Biochemist: The target is a GGDEF domain-containing protein: MRPNLLKALRGMSEAELYAALYQDPLTGVLNRRAFDEVQSDAIALVDLDSLKWVNDTHGHRAGDQAIQELAVRLVLAFGPDAVFRIAGDEFVVVNGNREELADRLEKVRAAFPGFSFGTGATLCEADRDLRHDKAEREKSGDRAARGERPKWVP

The starting minibinder is: MSETEDGDKRVFVSDDGRALAIEKLEDGRILAIVNLPYSELEEFKEELEENRPELVKYVDAYIEEWDRRIAKFSKEELIERLEEVLR

A model of the two together, with the target as the first chain:
């Protein structure tokens, strides 16, 4: 055990320790580590559309704001215990019912159309469904082609 | 979900009282998510008591949920898990 590390950790409150372990500092939602400790067979993988374009065009603060807005929308729809940020532009949502996940995410997307999602009993299945959703939305024009202005950006 | 306006802002609260979001009315941008680090919640609640006391019950519910999450662990368990992660 490193003495300097142990001293630093013992100087932190329980709330600070918990946040360092399980909370995403940008959005306040649960992080990847928290998701890895949850068991669920009703999983949605949610991916913010065109984050690279937003960052490249309007800067990283605009990208951060887009991530925060998606997080708010997901938390309002599913509650804070159900939403995890697992990568820069990716969230996981868990729920007790896979069909309810998809239906509710469609309602969220009707109001905030800037994301793709896939559902499944496992993360692997959800990822496969997400890739299908992205492809279908590109065909329909609901998801911007690479290098194009996304519809959800004013 | 409930909504209220406060000057140039609108405040949203989820139906279960766990999430509170603040929106700037001018352009609709989300300024803050009350899904904050636990250490910031008491100060936020104090501000609400003076300005928007009707929202305090939602912050209280949020604090109770966080207390329940944190109470699953002792401080030593949290330290051990962080040491493992930082190794």
């Amino acid at each position: 055990m490193r003495p300097n590390l142990l001293k630093a950790l013992r100087g932190m409150s329980e709330a600070e320790l918990y946040a360092a372990l399980y909370q995403d500092p940008l959005t306040g939602v649960l992080n990847r580590r928290a998701f890895d400790e949850v068991q669920s067979d009703a999983i949605a993988l949610v991916d913010l559309d065109s984050l690279k374009w937003v960052n490249d065009t309007h800067g990283h603060r605009a990208g951060d704001q887009a991530i925060q807005e998606l997080a708010v929308r997901l938390v309002l729809a599913f509650g804070p215990d159900a939403v995890f940020r697992i990568a820069g532009d990716e969230f996981v949502v868990v729920n007790g019912n896979r069909e309810e996940l998809a239906d509710r995410l469609e309602k969220v997307r009707a109001a905030f159309p800037g994301f793709s999602f896939g559902t499944g009993a496992t993360l692997c299945e959800a990822d496969r469904d997400l890739r299908h959703d992205k492809a279908e939305r590109e065909k329909s024009g609901d998801r911007a082609a690479r290098g194009e202005r996304p519809k959800w950006v004013p | 979900m409930s909504e209220t306006e406060d000057g140039d802002k609108r405040v949203f609260v989820s139906d279960d009282g766990r999430a509170l979001a603040i929106e700037k009315l001018e352009d609709g941008r989300i300024l803050a998510i009350v899904n904050l680090p636990y250490s910031e919640l008491e100060e936020f609640k104090e501000e609400l008591e003076e300005n928007r006391p009707e929202l305090v019950k939602y912050v209280d519910a949020y604090i109770e949920e966080w207390d329940r999450r944190i109470a699953k662990f002792s401080k030593e368990e949290l330290i051990e898990r962080l040491e493992e992660v930082l190794r």

Structural biologist: Every structure and binding outcome we discuss is a computational prediction, not a measurement.

Biochemist: What does V85F do?

Structural biologist: Val85, in the binder's third helix, rests against target Arg33. The swap leaves predicted binding about the same, so the starting design remains our template. Phenylalanine meets the same arginine, and its extra bulk finds no new partner.

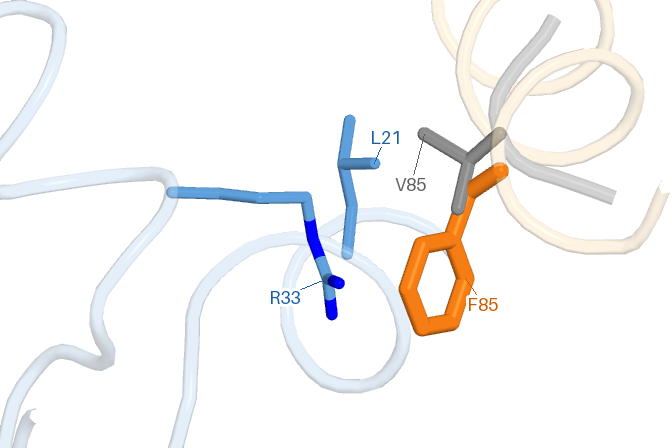
V85F beside target Leu21 and Arg33, with the old side chain gray, the new one orange and target residues blue. Only one of the repeated predictions is pictured each time, with dashes for its possible hydrogen bonds; only those that persist from model to model count as bonds in the text.

Biochemist: How about D16A?

Structural biologist: Asp16 lies in a binder loop, with no lasting target contact. The modelled interaction is essentially unchanged, and the template stays. Alanine grazes target Arg61 and Gln65, while binder Ala21 and Ile33 reach target Leu76, without evident benefit.

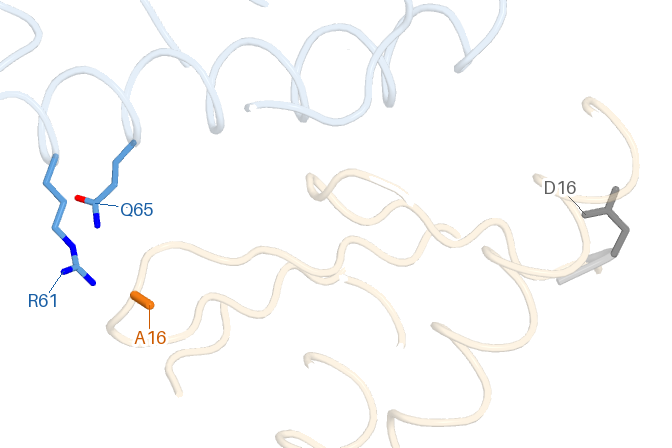
D16A near target Arg61 and Gln65, with the old binder overlaid on the new pose.

Biochemist: What happens with R81W?

Structural biologist: Binder Arg81, in the third helix, lies against target Leu21, hydrogen-bonds to Tyr22 and forms a salt bridge with Glu37. This candidate is predicted to bind worse and is dropped. Tryptophan touches target Leu21 and Tyr22 but makes neither polar link, which probably explains the loss.

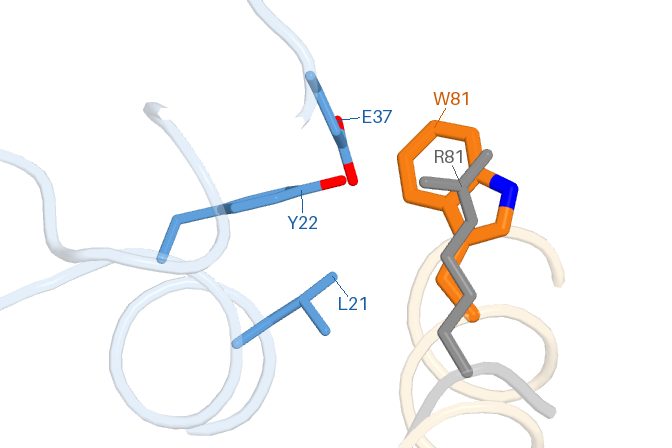
R81W with target Leu21, Tyr22 and Glu37.

Biochemist: And R18Y?

Structural biologist: Arg18 is a binder loop residue with no consistent partner on the target in this template. Predicted binding holds level, so arginine stays. Tyrosine finds no partner either, and a new contact between binder Ile33 and target Val75 seems to add little.

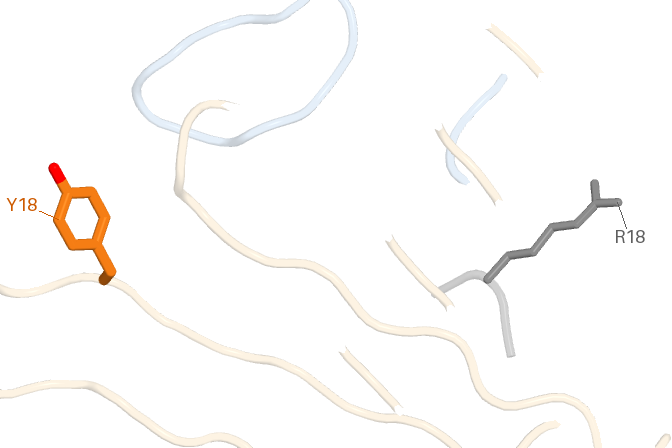
R18Y, with the old binder overlaid on the new pose and no target residue close enough to draw.

Biochemist: What does R69K change?

Structural biologist: Arg69, in the binder's second helix, leans on target Tyr18 and pairs with Asp81. The modelled interaction is about as strong as before, and the template stands. Lysine loses the tyrosine contact but keeps the salt bridge, suggesting that positive charge suffices here in this pose.

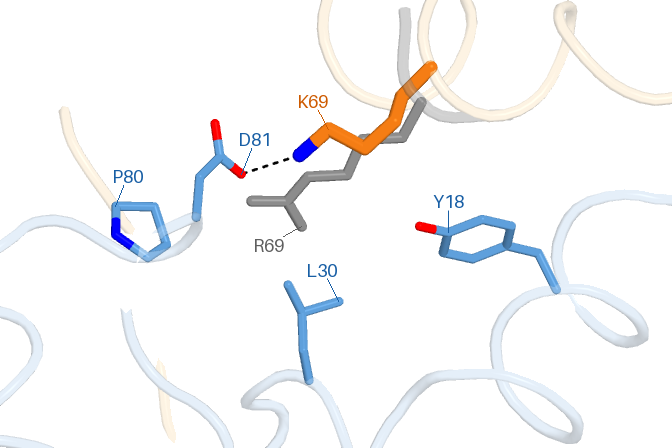
R69K among target Tyr18, Leu30, Pro80 and Asp81.

Biochemist: What about M1R?

Structural biologist: Met1 begins the binder chain and has no stable contact with the target here. The swap is predicted to be neutral and is not kept. Arginine also stays unengaged, so its charge apparently has nothing to pair with.

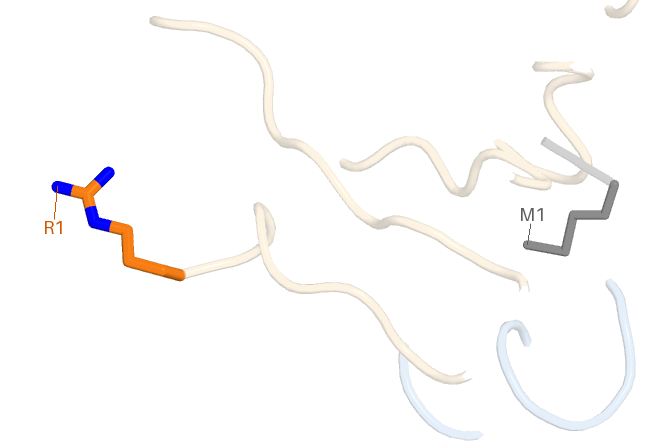
M1R, with the old binder overlaid on the new pose and no target residue within drawing range.

Biochemist: How does L78R fare?

Structural biologist: Leu78, in the binder's third helix, nestles among Glu14, Leu17, Tyr18 and Leu21 on a target helix. The swap is predicted to destabilize the complex severely, so leucine stays. No reliable pose emerges from which to read new contacts. Burying a charge in this largely hydrophobic patch is probably costly, even with a glutamate nearby.

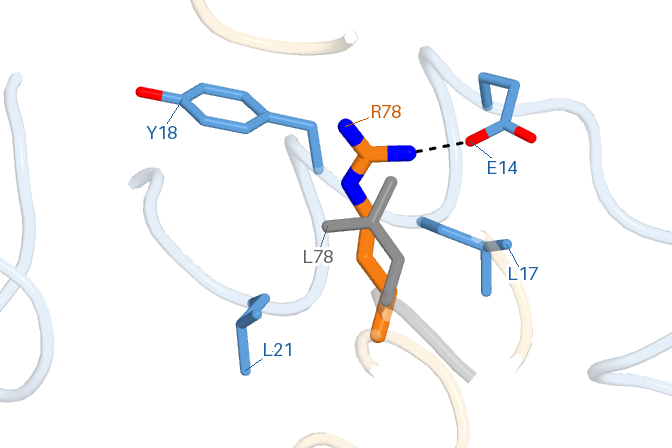
L78R with target Glu14, Leu17, Tyr18 and Leu21.

Biochemist: And L78Q, at the same position?

Structural biologist: It replaces the same leucine against the same target helix. This candidate is predicted to bind far worse and is discarded. Its placement is also too uncertain to interpret. Since glutamine is neutral, the likely problem extends beyond charge to putting a polar group where a hydrocarbon fits.

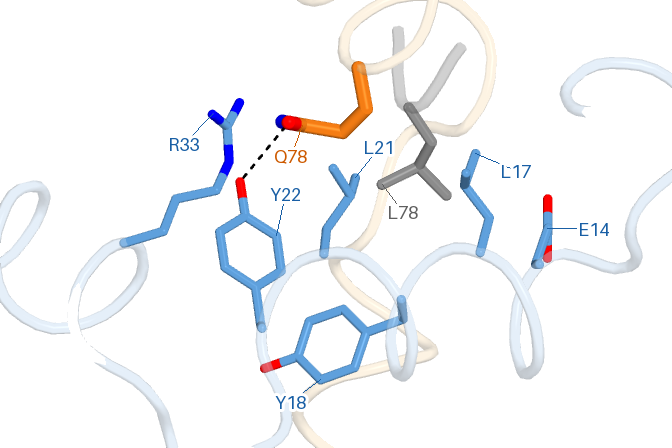
L78Q with target Glu14, Leu17, Tyr18, Leu21, Tyr22 and Arg33.

Biochemist: What comes of D16S?

Structural biologist: The template's Asp16 still has no regular target partner. Predicted binding is much the same, so aspartate remains. Serine brushes target Arg61 and the pose moves, gaining contacts at target Val75 and Leu76 while losing some at Tyr18 and Gln23. These changes may offset one another.

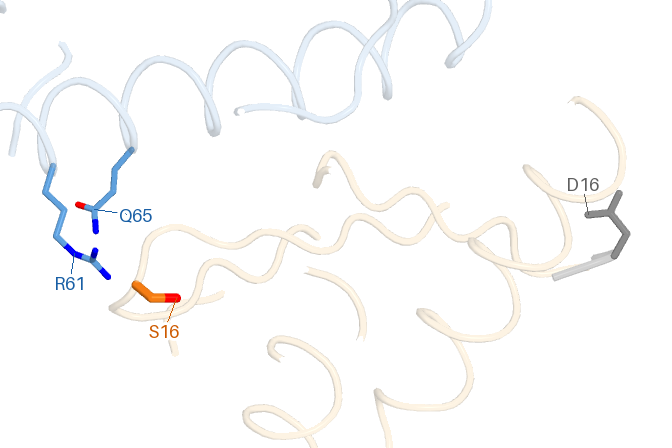
D16S near target Arg61 and Gln65, with the old binder overlaid on the new pose.

Biochemist: What does K75H do?

Structural biologist: Lys75, in the binder's third helix, touches target Arg10, Glu14 and Leu17 and hydrogen-bonds to the backbone of Arg10 and Met12. The candidate is comparable by the score, and lysine stays. Histidine preserves everything except the hydrogen bond to target Arg10, so that bond appears dispensable.

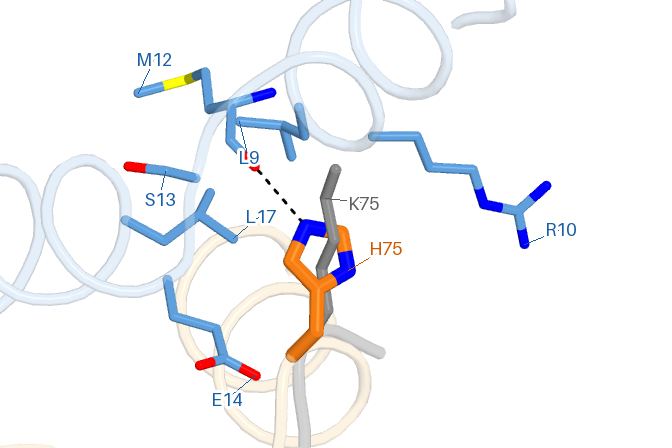
K75H with target Arg10, Met12, Glu14, Leu17 and their neighbours.

Biochemist: How about E65L?

Structural biologist: Glu65, in the binder's second helix, sits close to another negative charge, target Asp81. The swap is predicted to strengthen binding, and this candidate becomes the template. Leucine settles against target Pro80, while binder Arg69 gains contact with target Leu30 and a hydrogen bond to the Pro80 backbone. Replacing charge repulsion with a nonpolar contact is the likely benefit.

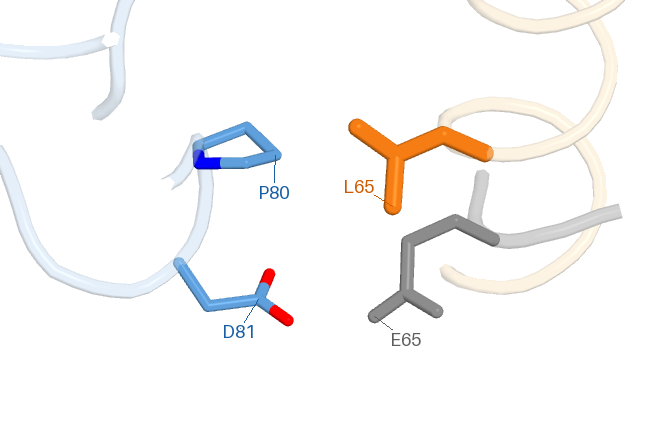
E65L beside target Pro80 and Asp81.

Biochemist: On that template, what does L78I do?

Structural biologist: Binder Leu78 still meets target Glu14, Leu17, Tyr18 and Leu21. The modelled interaction gets weaker, so the swap is dropped. Isoleucine reaches only target Leu17 and Tyr18. It is similarly hydrophobic but branches nearer the backbone, suggesting that shape matters here as well as polarity.

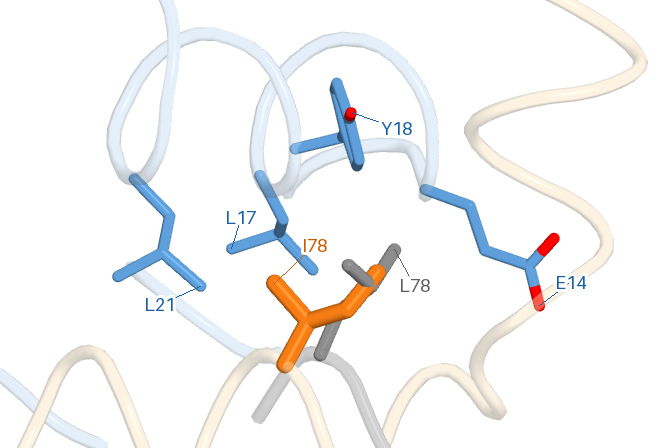
L78I with target Glu14, Leu17, Tyr18 and Leu21.

Biochemist: What about D27T?

Structural biologist: Asp27 occupies a binder loop and makes no persistent target contact. The candidate is predicted to bind better and becomes the template, retaining E65L. Threonine does not engage the target either, but the pose shifts, bringing binder Met1, Phe12 and Ser14 against target Leu76. The benefit may be indirect; the contacts do not explain the shift.

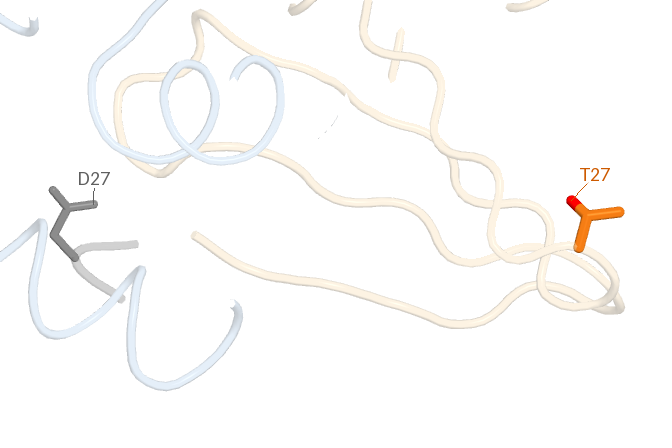
D27T, with the old binder overlaid on the new pose and no target residue near enough to draw.

Biochemist: And I70K?

Structural biologist: Ile70, in the binder's second helix, lies against target Glu14 and Tyr18. The swap is predicted to weaken binding, so isoleucine stays. Lysine keeps both contacts and adds a salt bridge to target Glu14, but binder Arg18 loses target Pro80, and binder Ala19 loses target Val75 and Leu76. The new charge pair apparently cannot repay a poorer fit elsewhere.

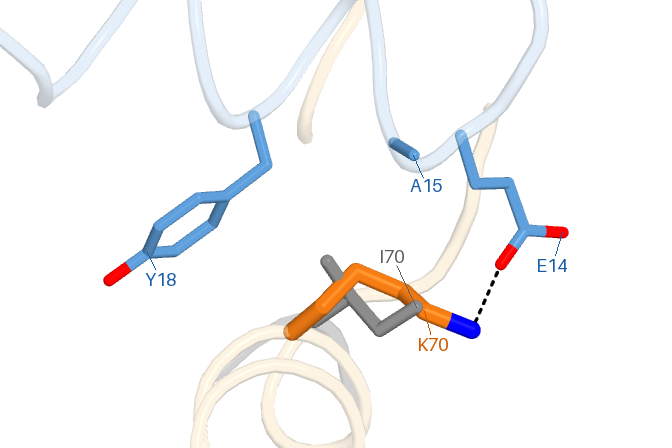
I70K with target Glu14, Ala15 and Tyr18.

Biochemist: What happens with A32G?

Structural biologist: Ala32, on the binder's fourth strand, presses against target Val72. The modelled interaction gets stronger, and the swap joins E65L and D27T in the template. Glycine only skims that valine, while binder Val34 gains contacts with target Gly28 and Val29. Removing the methyl group may let the neighbouring binder loop settle closer.

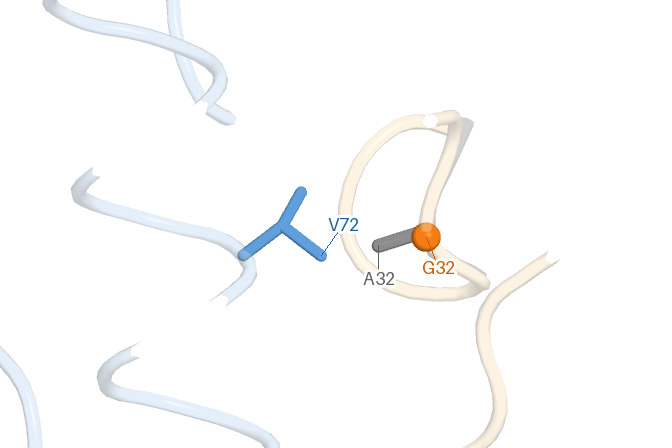
A32G beside target Val72.

Biochemist: How does I70F fare?

Structural biologist: Binder Ile70 again starts against target Glu14 and Tyr18. This candidate is far inferior by the score and is set aside. Phenylalanine additionally reaches target Ala15, but binder Arg18 loses its salt bridge to target Asp81. As with lysine, a longer side chain here may disturb the fit at a distance.

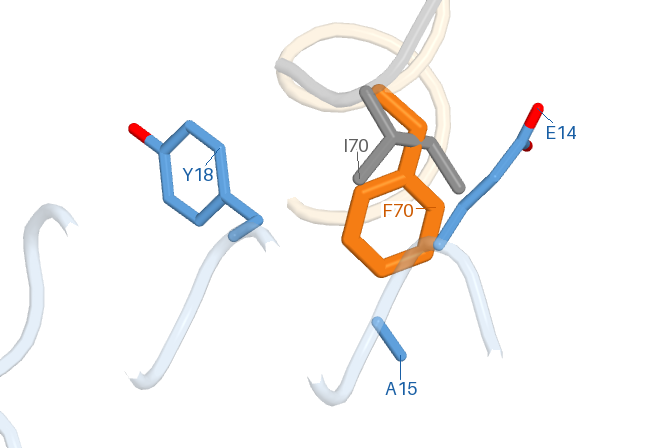
I70F with target Glu14, Ala15 and Tyr18.

Biochemist: What does N35I change?

Structural biologist: Asn35, in a binder loop, hydrogen-bonds to the backbone of target Thr27. The swap is predicted to weaken binding greatly, and asparagine stays. Isoleucine touches target Thr27, Gly28, Val29 and Val75, but its side chain cannot make that bond, and binder Phe12 and Ala21 lose target Leu76. The hydrogen bond probably helps position this part of the binder.

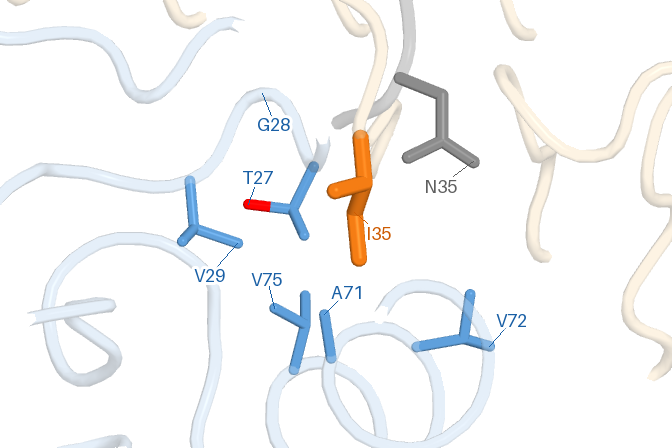
N35I with target Thr27, Gly28, Val29, Ala71, Val72 and Val75.

Biochemist: What about D16W?

Structural biologist: In the current template, Asp16 lightly brushes target Phe78, Gly79 and Pro80. The modelled interaction gets much weaker, so the template stands. Tryptophan lies against target Val75, Leu76 and Pro80, but binder Phe12 loses target Leu76, and binder Arg18 loses target Pro80 and Asp81. Alanine and serine are tolerated, albeit on an earlier template, so the likely trouble is bulk displacing useful neighbours.

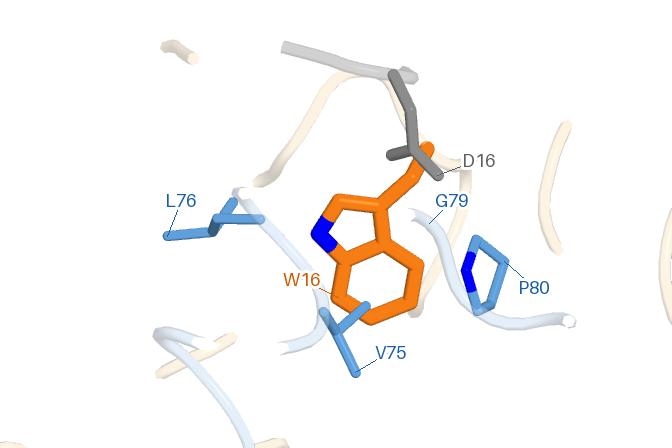
D16W with target Val75, Leu76, Gly79 and Pro80.

Biochemist: Which design comes out best overall?

Structural biologist: E65L/D27T/A32G, which is predicted to bind far better than the start and has a confidently modelled interface. Its sequence is: MSETEDGDKRVFVSDDGRALAIEKLETGRILGIVNLPYSELEEFKEELEENRPELVKYVDAYIELWDRRIAKFSKEELIERLEEVLR

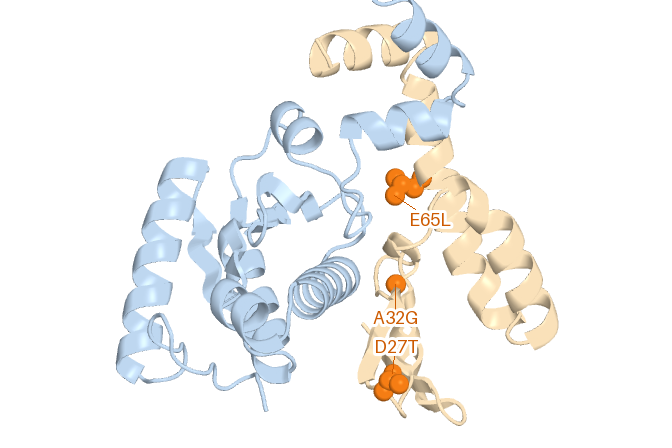
The final complex, with the target pale blue, the binder pale orange and the E65L/D27T/A32G changes as orange spheres.

Biochemist: So what does this target want from a binder?

Structural biologist: The predictions favor a hydrophobic helical face against target Leu9, Leu17, Tyr18 and Leu21. Binder Leu78 is central, with leucine preferred to isoleucine and strongly preferred to arginine or glutamine. Binder Trp66, Phe73, Ile79 and Leu82 add to that surface, though no swap tests them. At binder position 70, isoleucine is favored over longer or aromatic replacements.

Around this core, they favor specific polar links: binder Arg81 to target Tyr22 and Glu37, and binder Asn35 to the backbone of target Thr27. On the starting template, binder position 69 accepts arginine or lysine opposite target Asp81, and position 75 accepts lysine or histidine.

They also favor leucine at binder position 65 against target Pro80, glycine at 32 facing target Val72, and threonine at 27, apparently for indirect reasons. They argue against an acidic residue at binder position 65, a bulky one at 16, and trading the polar links at 35 or 81 for hydrophobic contact. Extra contacts at one position can come with weaker predicted binding when others are lost across the interface.